The target is the molybdopterin synthase sulfur carrier subunit from a Euryarchaeota archaeon.

Target sequence: MANYVGCRGTFNCGKPPVLIVASIGEGSFPIRVNGRLAEEFGVSRLSLTVRTPATILDVLDALGTEYPESISTIGEAIPFVSGRHKNATEKLQSGQEITLLMPAAGG

Starting nanobody, numbered sequentially along the chain: QVQLVESGGGLVQAGDSLRLSCAASGRTLGILTVAWFRQAPGKEREFVAAIRRIMSVTYYADSVRGRFTISKDNAKNTVNLRMNSLKSEDTAIYYCAATTTPIGDYVPEPEAYDYWGQGTQVTVSS

The two are predicted to dock like this:
């Protein structure tokens, strides 16, 4: 299916148009960090706004844009949502807080 | 500001293996989400595989899953595509592409990638 409303609007001209009413949304996600991430960020809490629907990985990816020198450290973190460890590919619900815990030193 | 150079293409026989490399310069590989696309004559460019900059999550087109492996080597600042069990339908120009921006659900979309190499030819003869 092509959305052919032409080149007007917010979409880049020359790309296939998409119907994205559900994906235009943005969500703000509170993030808590500890350990080396908190040291590198200079804060232990922040919020990020990303396009929704979003996975944890999408929020981490946006975090890496804000803190590009910390992308490797972000990739080492263990994400928790609602007190549970979550795979980064899991979808987030609106406004869920993500806690990123650095693993213990060593292996 | 990011340059991508593919290498490793060539002429091989069906069933052979081949390894493509994509060397990045201007920026460290650690901030790049990198993908391979391919284009056969008269066809549209199609997604092959990608590796995301966060947690090195990988994606594969159904046509290559189980035969191709994407990986990255941060020390050499390269992304590699190991292609096993090559078929004549794998014949194409293979392009490396990258972005520094969050990619979301657009991993297989060429328009999501800001930087492109010139491509390397892979030809698989029967």

Every structure and effect described here was computed, and none was measured.

## Trial 1: L29W

The CDR1 change L29W was predicted to bind far worse than the starting nanobody, which remained the reference. L29 had no stable contact with the target, and the tryptophan variant could not be placed reliably, so the contacts did not explain the loss.

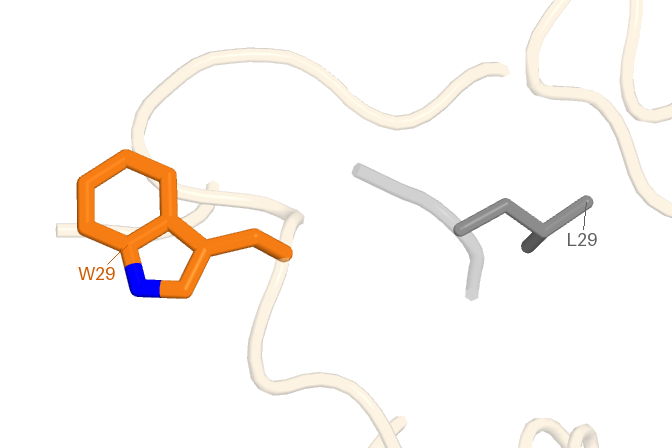
L29W overlaid on the reference pose, old side chain gray and new orange, with no target residue (otherwise blue) near enough to draw. These views use one predicted model apiece and draw its polar contacts as dashes; the text follows the consensus of the predictions, so the two can differ.

## Trial 2: M55Y/Y106D

The calculation favored M55Y/Y106D, which became the reference. In CDR2, M55 had rested against target L60, G75 and A88. Tyrosine kept those contacts, reached target P79 and hydrogen-bonded to the backbone of target A77. In CDR3, Y106 had only grazed target R51, whereas aspartate formed a salt bridge with it. The pose shifted, and binder I54 lost contact with target D61. Both changes made chemical sense, but their contributions could not be separated here.

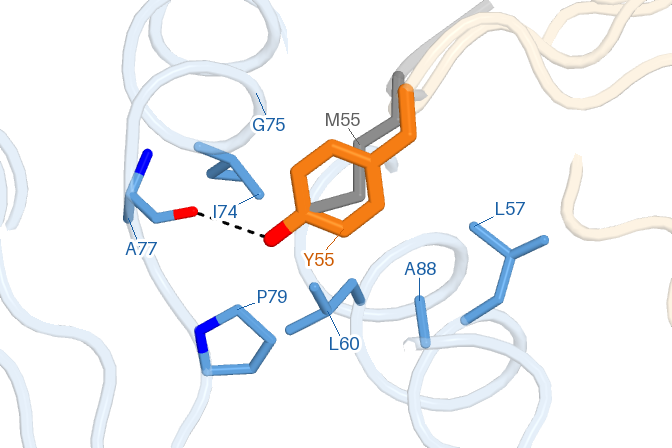
M55Y among target L60, G75, A77, P79 and A88.

## Trial 3: R52Y

R52Y, in CDR2, underperformed badly in silico. The arginine had lain against target L57 and formed salt bridges with D58 and D61 on the same helix. Tyrosine gave no dependable pose, probably because a neutral ring could not replace the charge pairing.

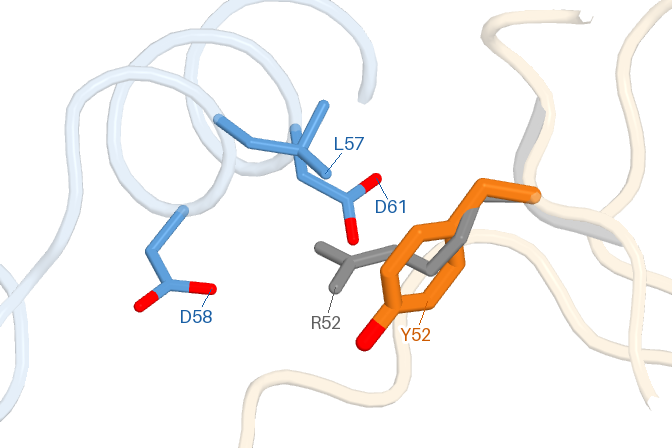
R52Y overlaid on the reference pose, beside target L57, D58 and D61.

## Trial 4: P102L

P102L made a poorer predicted binder. This CDR3 proline had sat against target D61, A62 and T65, and leucine kept only the first two. The pose shifted, and binder I103 lost its backbone hydrogen bond to target D61. Binder D105 also moved away from the like charge of target D58, but that apparently did not compensate.

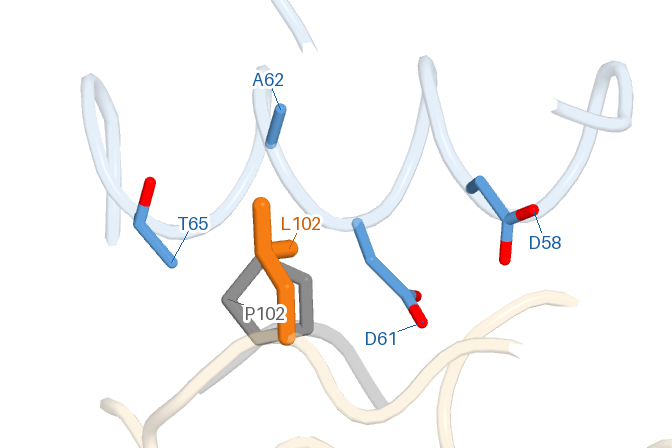
P102L near target D61, A62 and T65, with the old binder overlaid on the new pose.

## Trial 5: P102Y

P102Y was strongly disfavored by the calculation, and no reliable binding mode emerged. Together with the leucine result, this suggested that proline's compact ring suited the close approach to the target helix, or that its restricted backbone held CDR3 in shape.

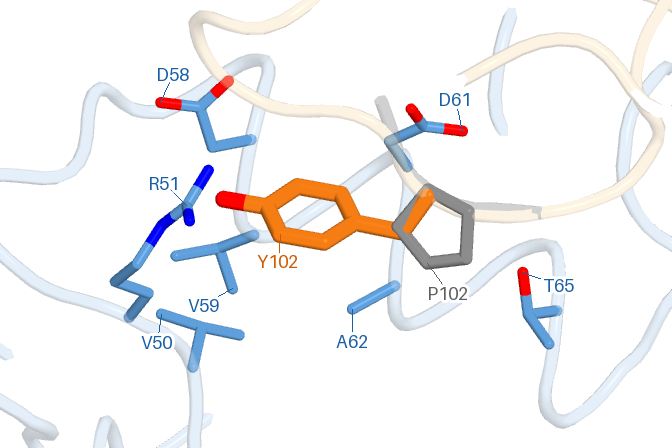
P102Y overlaid on the reference pose, near target D58, D61, A62 and T65.

## Trial 6: T100A

Predicted binding was essentially unchanged by T100A, and the change was not kept. Threonine and alanine both just brushed target T65, so this CDR3 side chain seemed to contribute little.

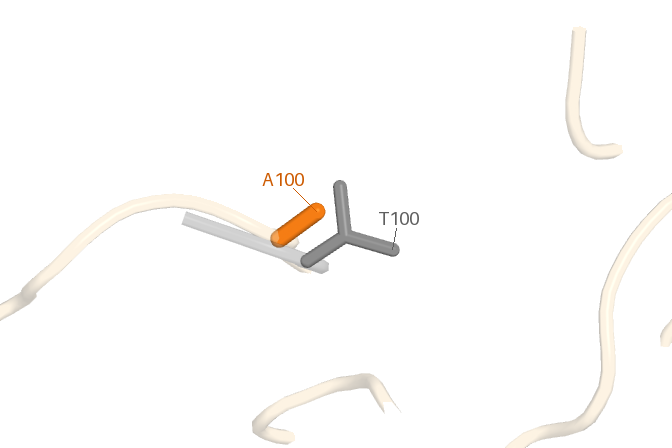
T100A, with no target residue near enough to draw.

## Trial 7: I103A

With I103A in CDR3, the nanobody was predicted to bind worse. The backbone of I103 had hydrogen-bonded to target D61, while alanine made no lasting contact. Alanine has the same backbone groups, so the isoleucine side chain may have helped to position the loop.

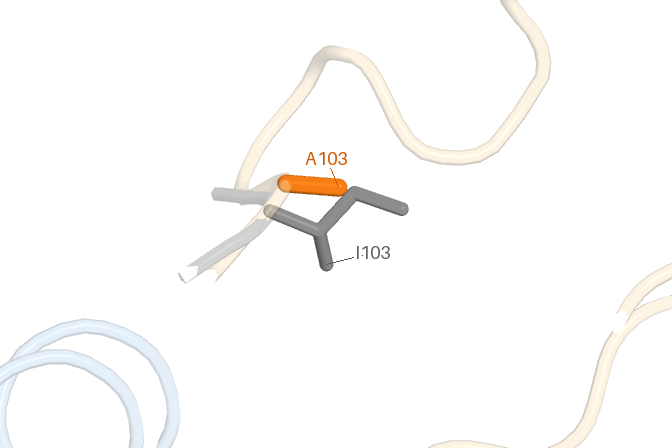
I103A, with the old binder overlaid on the new pose and no target residue in range.

## Trial 8: Y55N

Y55N produced a much poorer predicted binder. The tyrosine had touched target L60, G75, P79 and A88 while bonding to the A77 backbone, and the asparagine variant found no convincing pose. Asparagine can form hydrogen bonds, but was probably too short and polar to cover this largely nonpolar patch.

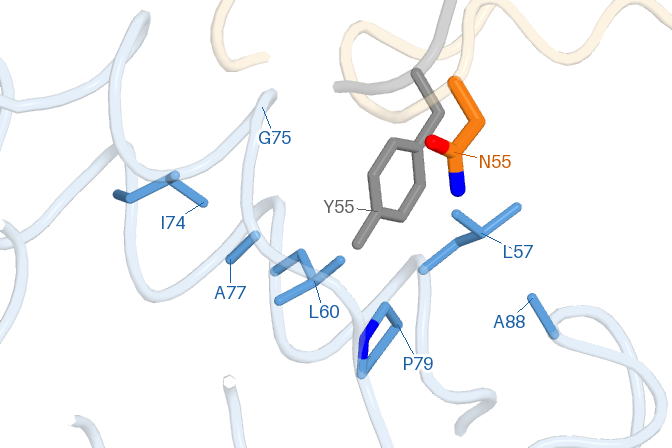
Y55N among target L60, G75, A77, P79 and A88.

## Trial 9: Y55R

The calculation also heavily disfavored Y55R. No trustworthy complex replaced the one seen with tyrosine. Arginine has ample length, but would presumably have brought a charge into a patch better suited to an aromatic ring.

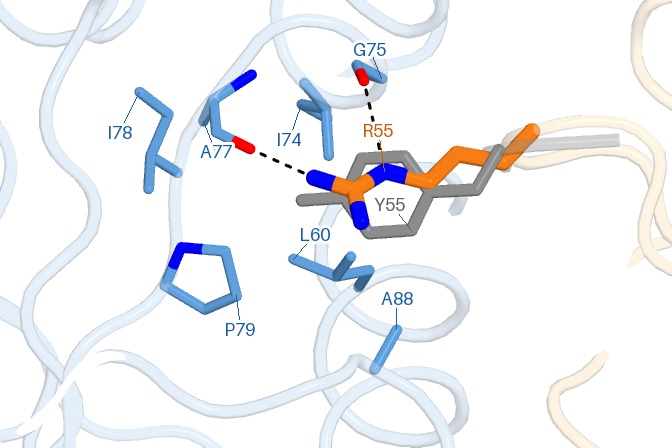
Y55R among target L60, G75, A77, I78, P79 and A88.

## Trial 10: Y55L

Y55L underperformed in silico by a wide margin. Of the tyrosine's partners, leucine retained only target L60. The pose shifted: binder I31 left target I71, and binder R53 lost its salt bridge and hydrogen bond with target D61, although binder L32 gained contact there. Hydrophobicity alone appeared insufficient at position 55.

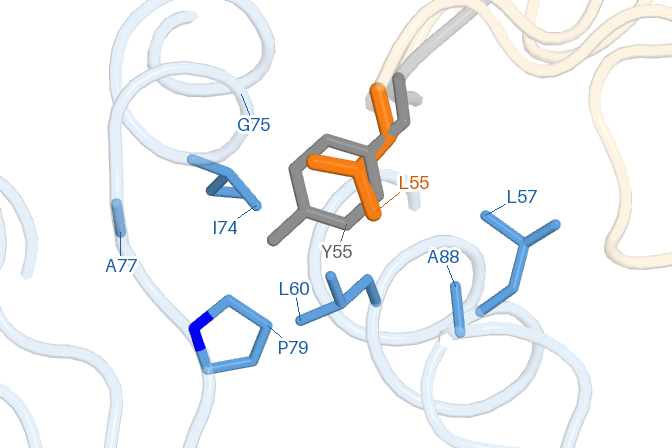
Y55L among target L60, G75, A77, P79 and A88.

## Trial 11: D105R

D105R, in CDR3, was predicted to bind better and was carried into the reference. The aspartate had sat close to target D58, so removing that repulsion may have helped. The arginine, however, lay near another like charge, target R51, and the contacts therefore explained the gain only in part.

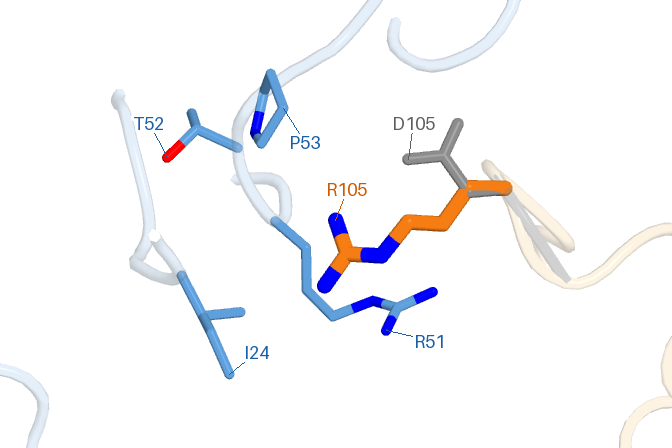
D105R near target I24, R51, T52 and P53, with the old binder overlaid on the new pose.

## Trial 12: R52K

R52K was disfavored by the calculation. Lysine preserved the contact with target L57 and the salt bridges to target D58 and D61, and binder R105 even gained a hydrogen bond to the backbone of target T52. Nothing in these contacts accounted for the loss, though arginine's broad guanidinium group may have spanned the carboxylates better.

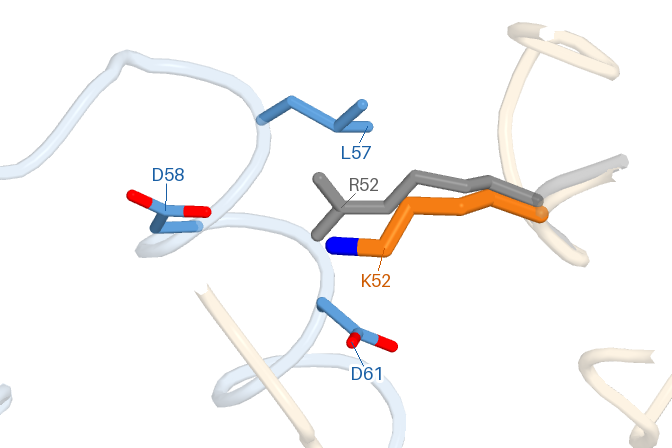
R52K beside target L57, D58 and D61.

## Trial 13: R52Y

Repeated on the reference carrying R105, R52Y was again predicted to bind far worse. Without the arginine's salt bridges to target D58 and D61, the nanobody could not be placed with confidence. Lysine had cost less, which suggested that positive charge was the main requirement.

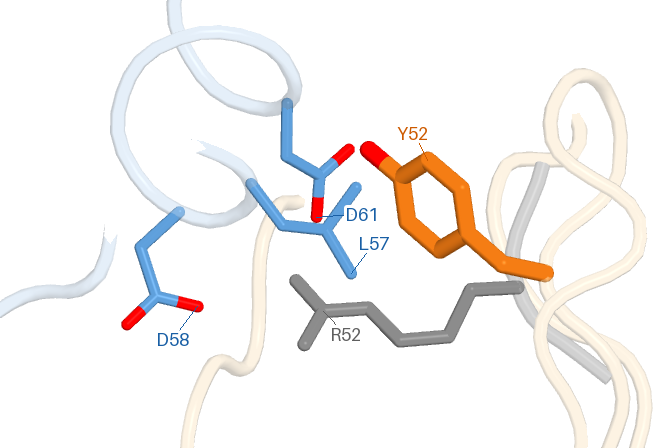
R52Y overlaid on the reference pose, beside target L57, D58 and D61.

## Trial 14: G30P/I31P

The CDR1 pair G30P/I31P performed about as well as the reference in silico and was not retained. G30 had skimmed target I71 and I31 had leaned on it, but neither proline held a contact. Binder R53 lost its polar interactions with target D61 and T65, while binder L32 came against target D61. Either the lost contacts mattered little or the new one offset them.

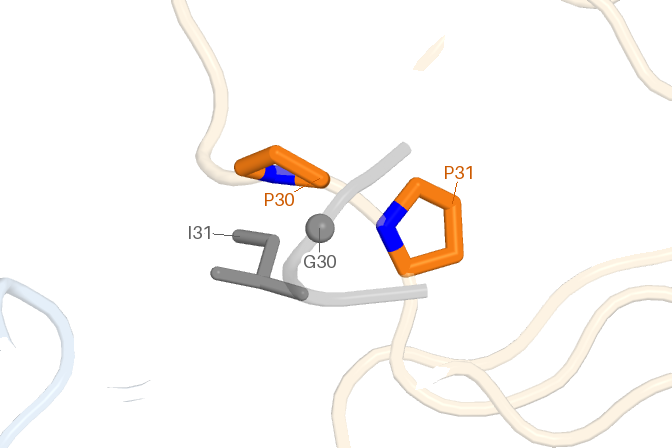
G30P/I31P, with the old binder overlaid on the new pose and no target residue in range.

## Trial 15: Y55F/Y59K

Y55F/Y59K, both in CDR2, gave a far poorer predicted binder, with no reliable pose. Phenylalanine lacks the hydroxyl that presumably bonded to the backbone of target A77, whereas binder Y59 had only glanced off target L57. The missing hydroxyl was a plausible cause, but the new lysine could not be excluded.

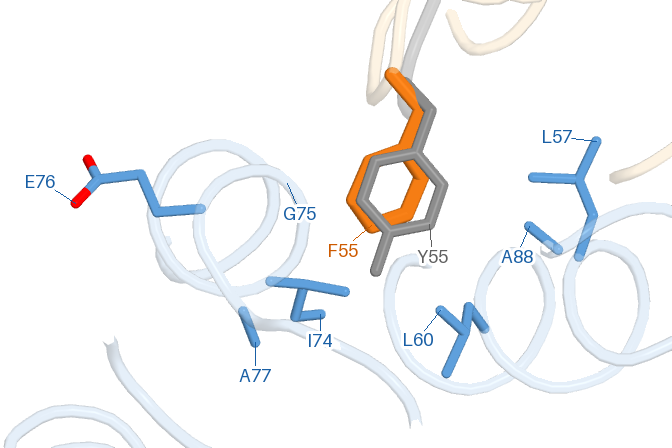
Y55F overlaid on the reference pose, among target L60, G75, A77 and A88.

## Trial 16: L29W

On its second appearance, L29W outperformed the reference in silico and was kept. Where leucine had made no stable contact, tryptophan lay against target P68, a common pairing of ring surfaces. Binder L32 replaced I31 against target I71 and also met target D61. Binder R53 gave up its bonds to target D61 and hydrogen-bonded to target S72.

The same change had been strongly disfavored in the starting nanobody. The intervening M55Y, D105R and Y106D may have anchored the complex well enough for CDR1 to rearrange.

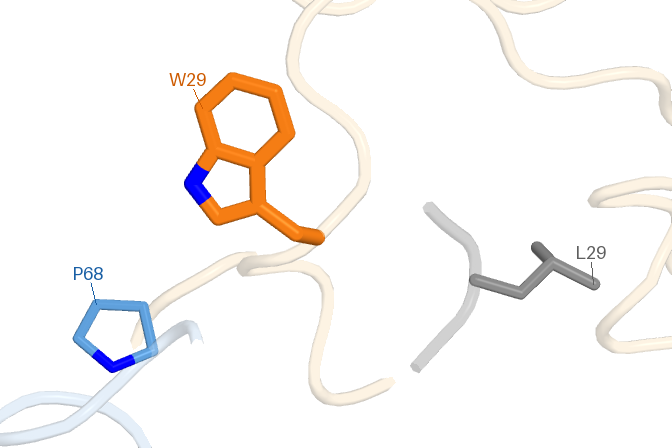
L29W beside target P68, with the old binder overlaid on the new pose.

## Trial 17: Y55F/V57T

The calculation strongly disfavored Y55F/V57T and left the pose uncertain. In CDR2, Y55 had bonded to the backbone of target A77, and V57 had nestled against target L57 and T89. Both variants containing F55 had now fared badly, consistent with a role for the tyrosine hydroxyl. Neither isolated it, however, and threonine's polarity beside target L57 could also have hurt.

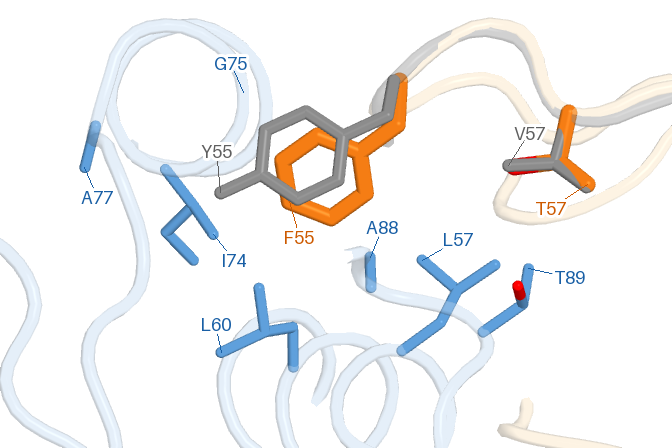
Y55F/V57T overlaid on the reference pose, near target L57, L60, A77, A88 and T89.

## Trial 18: L32Y

L32Y, in CDR1, was predicted to bind much worse. Leucine had fitted against target D61 and I71, and the tyrosine variant had no credible pose. The larger, more rigid side chain probably lacked room there.

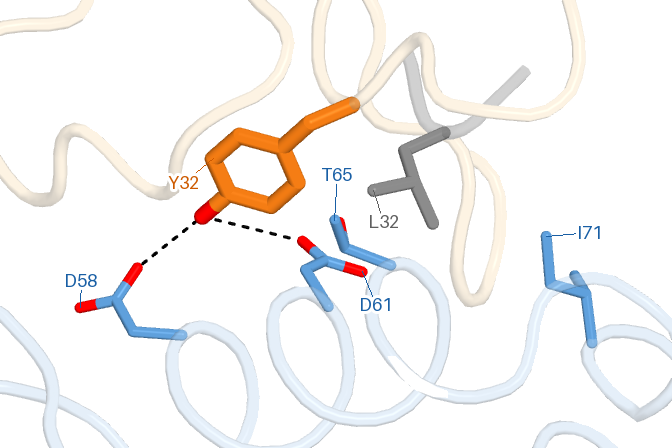
L32Y near target D58, D61, T65 and I71.

## What the target wants

The best design came from trial 16 and carried L29W/M55Y/D105R/Y106D. It was predicted to bind far better than the starting nanobody, with a confidently modelled interface.

Final sequence: QVQLVESGGGLVQAGDSLRLSCAASGRTWGILTVAWFRQAPGKEREFVAAIRRIYSVTYYADSVRGRFTISKDNAKNTVNLRMNSLKSEDTAIYYCAATTTPIGRDVPEPEAYDYWGQGTQVTVSS

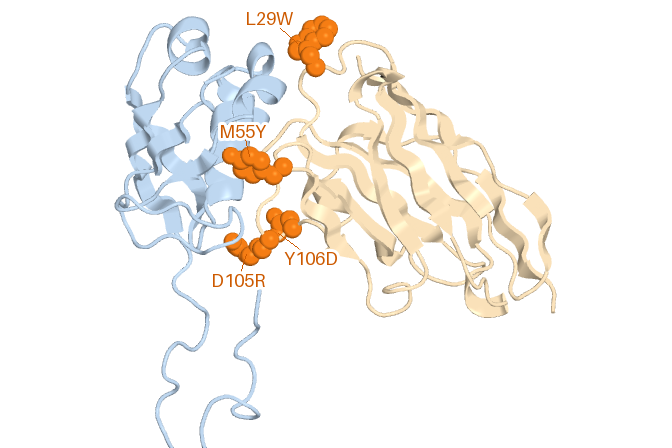
The final complex, with the target pale blue, the binder pale orange and the changed side chains as orange spheres.

The predictions favored an interface centred on CDR2. Arginine at binder position 52 paired with target D58 and D61, while tyrosine at 55 covered target L60, G75, P79 and A88 and bonded to the A77 backbone. Binder I54 and V57 added nonpolar contact around target L57, and binder R53 reached target I71 and S72, although none of these three was varied alone.

In CDR3, the calculation preferred proline at 102, isoleucine over alanine at 103 and arginine over aspartate at 105. Binder D106 complemented target R51, but was introduced only alongside Y55. In CDR1, leucine at 32 suited target D61 and I71, and tryptophan at 29 was favored against target P68 only after the other changes were in place.

The predictions argued against removing the positive charge at binder position 52, replacing the tyrosine at 55, adding bulk at 32 or 102, or leaving an acidic side chain beside target D58.